The target is a Corynebacterium ribbon-helix-helix domain protein, the antitoxin component of a toxin-antitoxin system.

Target sequence: MRIEAIEISQHEGDTLYFRTEHPETGEDRVAQLREAIENGTEFTAEDLLGRIQTIHPDNIEIWEKRRVEDTAL

Starting antibody Fv, numbered sequentially along each chain: VH: EVQLVQSGAEVKKPGASVKVSCKASGYSITYQWMHWVRQAPGQGLEWIGGIYPKDGDTKYRQKFQGRVTMTADTSTSTVYMELSSLRSEDTAVYYCARGLSGPTRRGELGAMNVWGQGTLVTVSS VL: DVQVTQSPSSLSASVGDRVTITCRSSQSVTDSNGNSDLSWYLHKPGKAPQLLIYEGSVFKSGVPDRFSGSGSGTDFTLTISSLQPEDFATYYCMQYYEAPATFGQGTKVEIK

All structures here are computed, and every effect on binding is a prediction, not a measurement.

Once VH Y31T/VL S61N is introduced, the binder is predicted to hold the target far more loosely. In the starting design, VH Y31 rests against target H11, while VL S61 touches target E35 and hydrogen-bonds through its backbone to target E38. The variant cannot be placed reliably on the target, and either swap could be responsible. The starting design remains the running best.

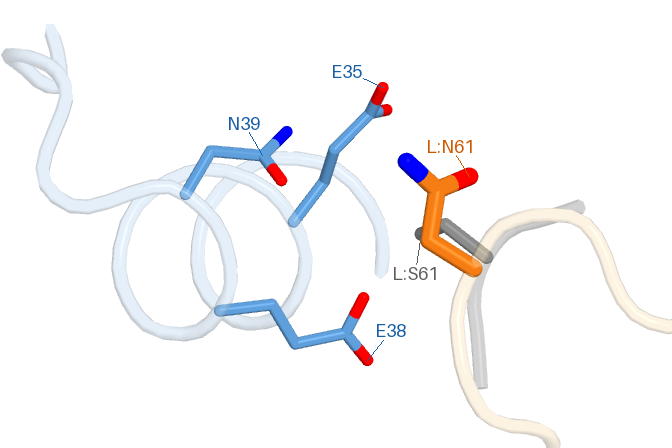
VL S61N, overlaid on the earlier pose, with the old side chain gray, the new one orange and target E35, E38 and N39 blue. Here and below, any dashes link polar atoms that lie close in one sampled model; the discussion ignores those that don't recur across predictions.

Predicted affinity after VL Y54D/K60H stands far below that of the running best. The framework residue VL Y54 normally hydrogen-bonds to target E38, which VL K60 just grazes. No dependable complex emerges, but charge offers a plausible reason: the swaps add a carboxylate and remove a positive charge beside a glutamate.

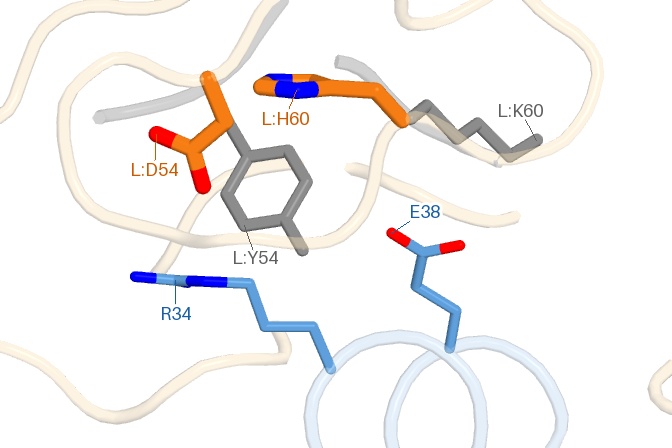
VL Y54D/K60H, overlaid on the earlier pose, with target R34 and E38.

With VL S61I alone, modeled binding is much looser. The serine lies in CDR-L2, against the target helix bearing E35 and E38, and replacing it is enough to leave the binding mode uncertain. A backbone hydrogen bond needs no particular side chain, so one inference is that the β-branched isoleucine disturbs how the loop sits against the helix.

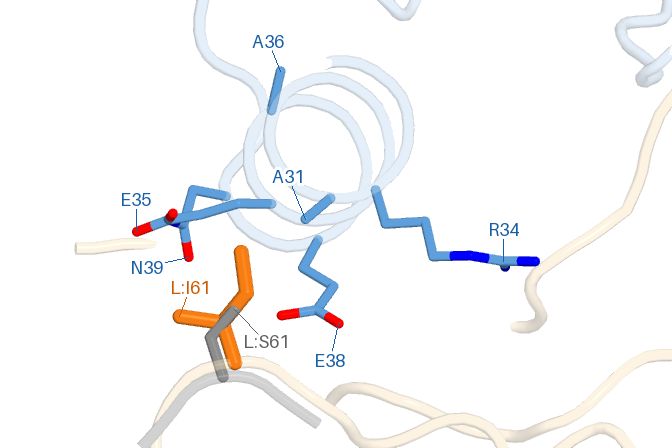
VL S61I, overlaid on the earlier pose, with target residues including R34, E35, E38 and N39.

The binder with VH Y31T/R106Q and VL S61I is predicted to underperform the running best by a wide margin. VH R106 ordinarily forms a salt bridge with target E61 and leans on target I62, and neutral glutamine cannot supply that charge pair. However, there is no trustworthy pose to inspect, and VL S61I is damaging by itself, so the cost of the VH swaps is unknown.

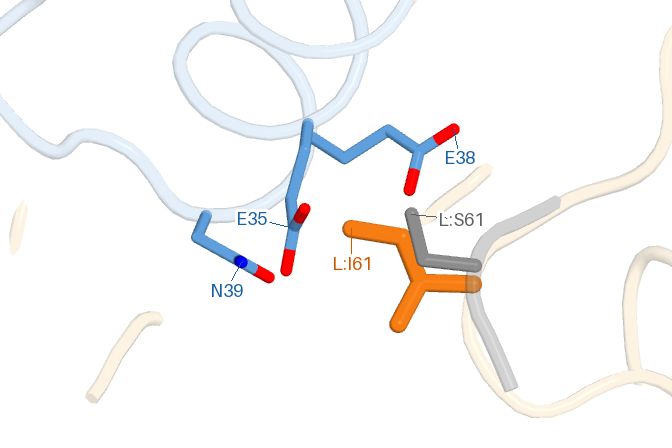
The VL S61I swap of this variant, overlaid on the earlier pose, with target E35, E38 and N39.

The VH R106H/N113G variant is expected to bind far worse, and its placement is unresolved. Histidine, shorter than arginine and mostly uncharged, is an unlikely salt-bridge partner for target E61. Glycine removes the amide with which VH N113 hydrogen-bonds to the backbone of target E38. Either loss could matter.

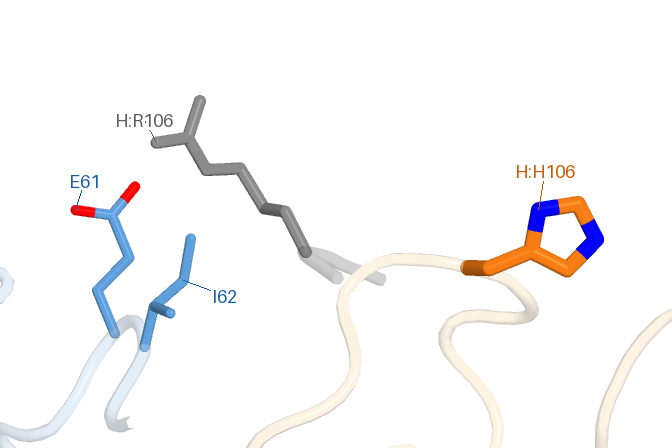
VH R106H, overlaid on the earlier pose, with target E61 and I62.

For VH T104G, the computed change in binding is an increase. The threonine, in CDR-H3, pairs backbone to backbone with W63 on a target strand. Glycine keeps that hydrogen bond and adds one from its backbone to target E64, perhaps because a residue without a side chain lets the loop fit the strand more closely. This variant becomes the running best.

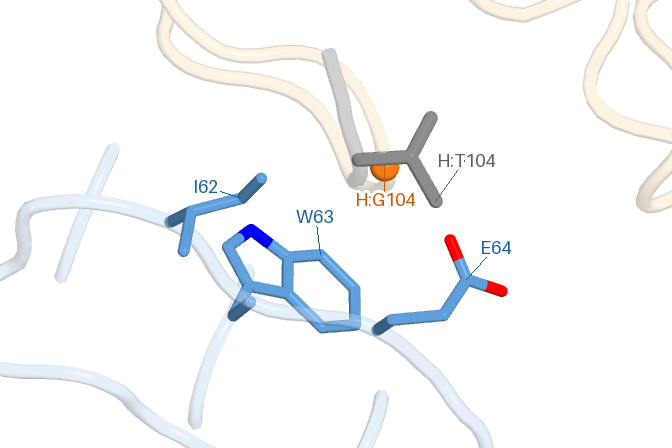
VH T104G with target I62, W63 and E64.

Once VH S101P is in place, the binder is predicted to bind about as before. Serine only brushes target I37 and W63, whereas proline settles against I37. Elsewhere, VH Y31 gains contact with target D58, but VH S28 loses its packing and backbone hydrogen bond there, and VL S61 loses contact with target E35. Gains and losses appear to cancel, and the swap is not kept.

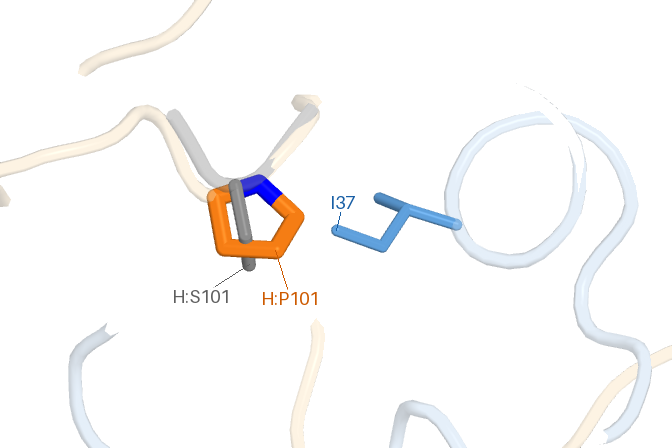
VH S101P with target I37.

Expected affinity after VH P103F/N113K falls far below that of the running best. VH P103 normally lies against target W63 and E64, and its ring may help shape CDR-H3. Phenylalanine gives up that constraint, while lysine replaces the amide that bonds to the backbone of target E38. Without a credible pose or separate swaps, neither explanation can be confirmed.

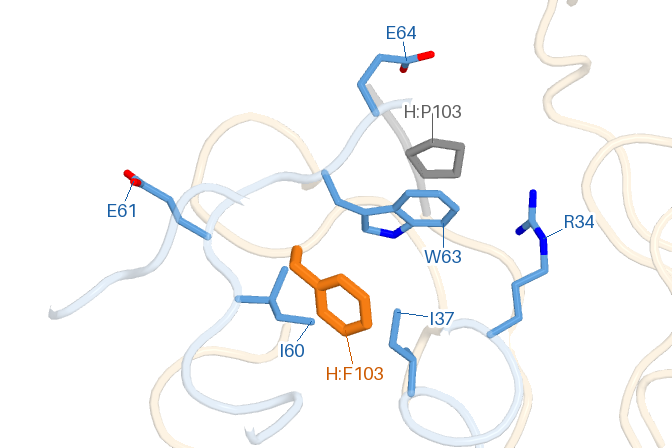
VH P103F, overlaid on the earlier pose, with target residues including I37, W63 and E64.

As for VH Y31D/VL S61N, predicted binding is much weaker, with no well-defined complex. Aspartate lacks the aromatic ring that meets target H11, and asparagine again replaces the serine beside target E35 and E38. VL S61N is common to this variant and the first, but both also lose VH Y31, so the cause remains ambiguous.

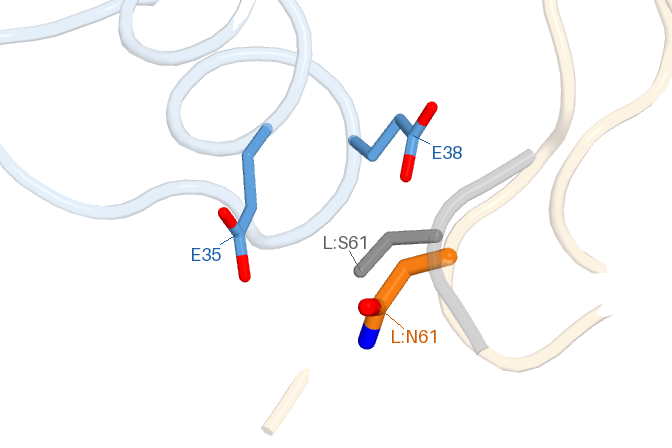
VL S61N, overlaid on the earlier pose, with target E35 and E38.

The binder with VL V58Y is computed to underperform the running best. Valine and tyrosine both lie against target R34, so the contacts do not explain the drop. A compact side chain may simply fit better here.

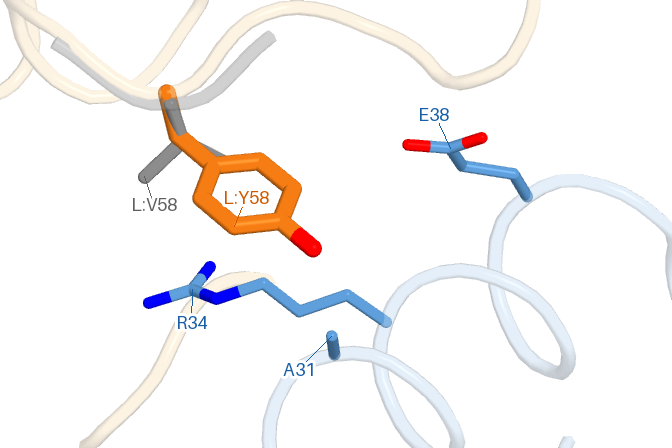
VL V58Y with target A31, R34 and E38.

The VH P103W/VL N35Y variant is predicted to bind worse. Tryptophan retains the proline's contacts with target W63 and E64 and also reaches target K65. However, the hydrogen bond from VL N35 to target E64 disappears, with the new tyrosine only skimming K65, and VH G104 loses its backbone bond to E64 too. The added packing seems not to repay the lost polar contacts.

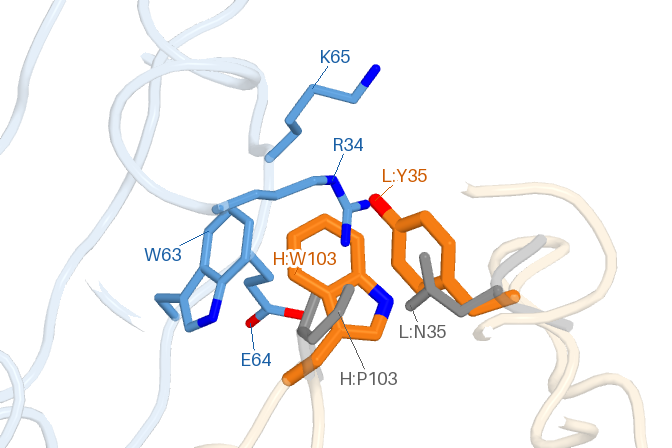
VH P103W/VL N35Y with target R34, W63, E64 and K65.

For VH R98S/S101L with VL F59R, the modeled effect is a gain in binding. VH L101 nestles against target I60 and W63, hydrophobic partners well suited to leucine. VH S98 gives up the arginine's hydrogen bonds to the backbone of target I37 and E38, and VH S28 loses its backbone bond to target D58. VL R59, like the phenylalanine before it, hardly reaches target E38. The leucine is a plausible contributor, but no swap is tested alone. All three pass into the running best.

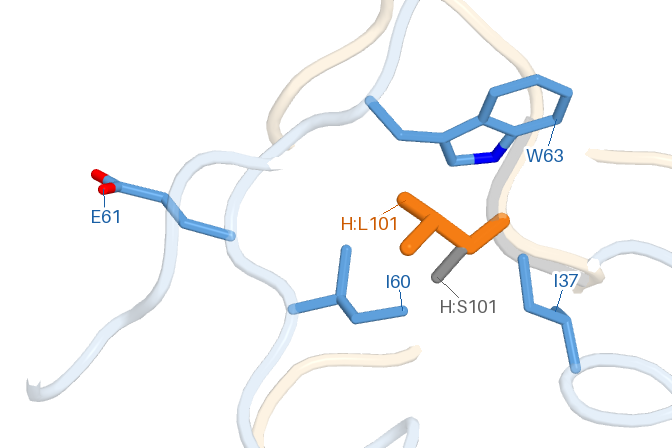
VH S101L with target I37, I60, E61 and W63.

Once VL K60G/S61N is made, the binder is expected to hold the target much more loosely. In the current running best, VL K60 lies against target E38, and VL S61 hydrogen-bonds to that glutamate through both side chain and backbone. The variant has no reliable pose, possibly because it removes a favorable charge and a well-placed hydroxyl together.

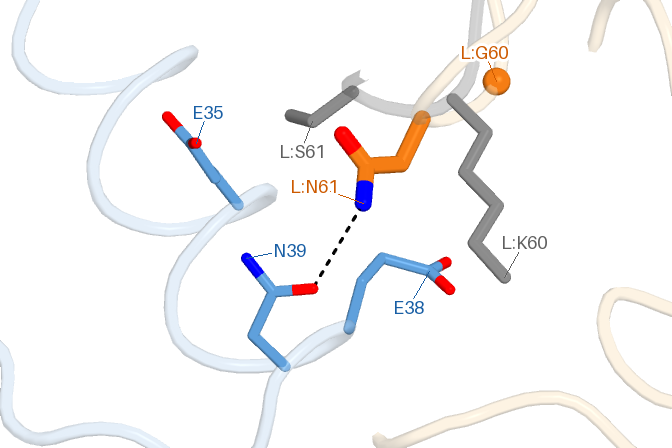
VL K60G/S61N with target E35, E38 and N39.

Computed affinity after VL V58Q stands far below that of the running best. Yet glutamine stays against target R34 and adds a hydrogen bond to it, while VH S28 regains its backbone bond to target D58. These contacts leave the loss unexplained. Taken with VL V58Y, the result suggests a preference for a small nonpolar side chain, and it shows that an extra hydrogen bond need not be a net gain.

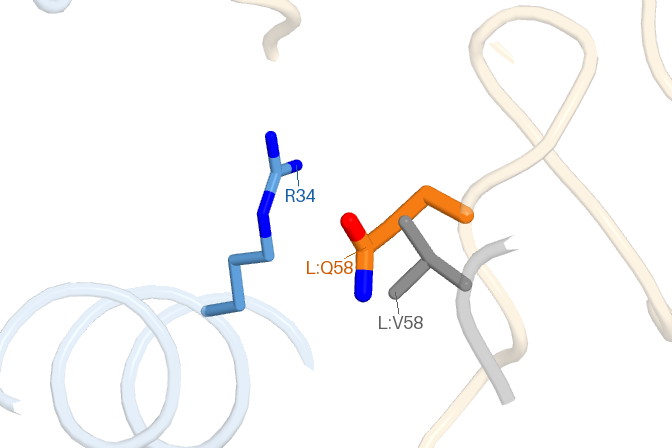
VL V58Q with target R34.

With VH G26S/L101R, predicted binding is tighter. VH position 26 makes no lasting target contact before or after the swap. VH R101 trades the leucine's packing for hydrogen bonds to the backbone of target I60 and E61, and VH S28 gains a hydrogen bond to target D58. A long, positively charged donor plausibly suits backbone carbonyls in this acidic region, although an indirect contribution from VH S26 cannot be excluded. Both swaps join the running best.

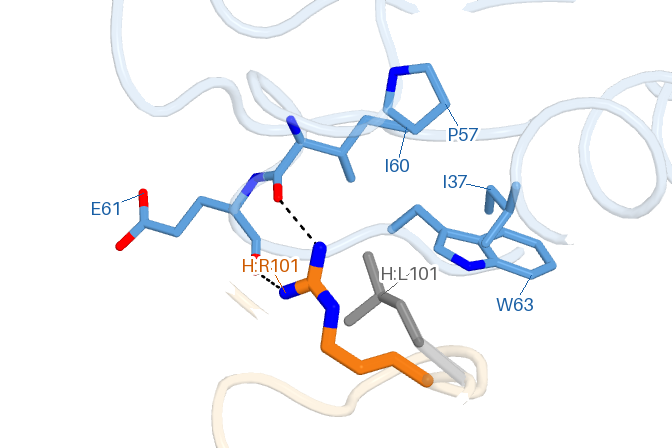
VH L101R with target I37, P57, I60, E61 and W63.

The binder with VH L100T/R101F/R106G is predicted to fall far short of the running best, and no convincing complex is found. Threonine shortens the side chain that covers target I37 and E38. Phenylalanine cannot donate the arginine's hydrogen bonds to target I60 and E61, and glycine cannot form the salt bridge with E61. CDR-H3 probably loses several supports at once.

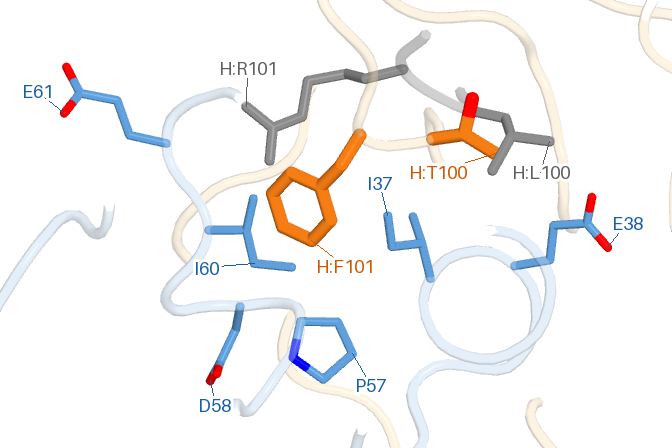
VH L100T/R101F, overlaid on the earlier pose, with target residues including I37, E38, I60 and E61.

The VH S28H/VL S61Y variant is expected to bind worse. Histidine touches target D58 but lacks the serine's hydrogen bond. Tyrosine preserves the contact with target E35 and the backbone bond to target E38, so a large residue can be accommodated here, but the side-chain bond to E38 is gone. The loss of either serine hydroxyl could account for the decline.

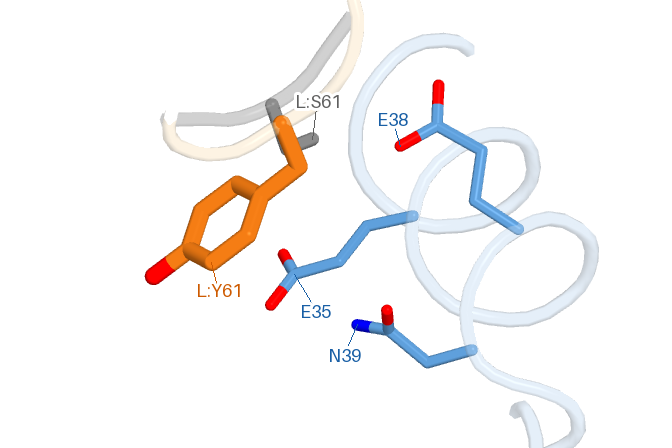
VL S61Y with target E35, E38 and N39.

The best design overall carries VH G26S/R98S/S101R/T104G and VL F59R relative to the start. It is predicted to bind far better than the starting design, and its interface is modeled with confidence.

Final sequence: VH: EVQLVQSGAEVKKPGASVKVSCKASSYSITYQWMHWVRQAPGQGLEWIGGIYPKDGDTKYRQKFQGRVTMTADTSTSTVYMELSSLRSEDTAVYYCASGLRGPGRRGELGAMNVWGQGTLVTVSS VL: DVQVTQSPSSLSASVGDRVTITCRSSQSVTDSNGNSDLSWYLHKPGKAPQLLIYEGSVRKSGVPDRFSGSGSGTDFTLTISSLQPEDFATYYCMQYYEAPATFGQGTKVEIK

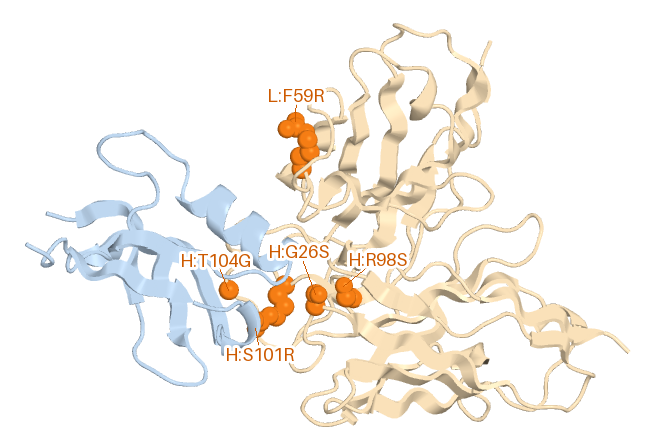
The whole final complex, with the target pale blue, the binder pale orange and side chains that differ from the start as orange spheres.

The predictions favor a binder that engages both the target helix around E38 and the target strand from E61 to E64. Along the strand, they favor glycine at VH 104 for backbone pairing with target W63, with proline beside it at VH 103. The best design also uses arginine at VH 101 to reach the backbone of target I60 and E61, and arginine at VH 106 to pair with the charge of E61.

On the helix, target E38 is the hub. It takes hydrogen bonds from the hydroxyls of VL Y54 and VL S61 and, at its backbone, from the amide of VH N113, while VL K60 and the hydrophobic VH L100 lie against it. Target R34 is met by the acidic VL E55 and the compact VL V58. Around these regions, VH S28 hydrogen-bonds to target D58, VH Y31 covers target H11, and VH V2 and Y27 touch target N39.

The clearest swaps to avoid, because they are tested singly, are isoleucine at VL 61 and tyrosine or glutamine at VL 58. With less certainty, the combined swaps argue against placing an acid beside target E38, stripping the arginines that face target E61, or trading a short hydrogen-bonding side chain for bulk.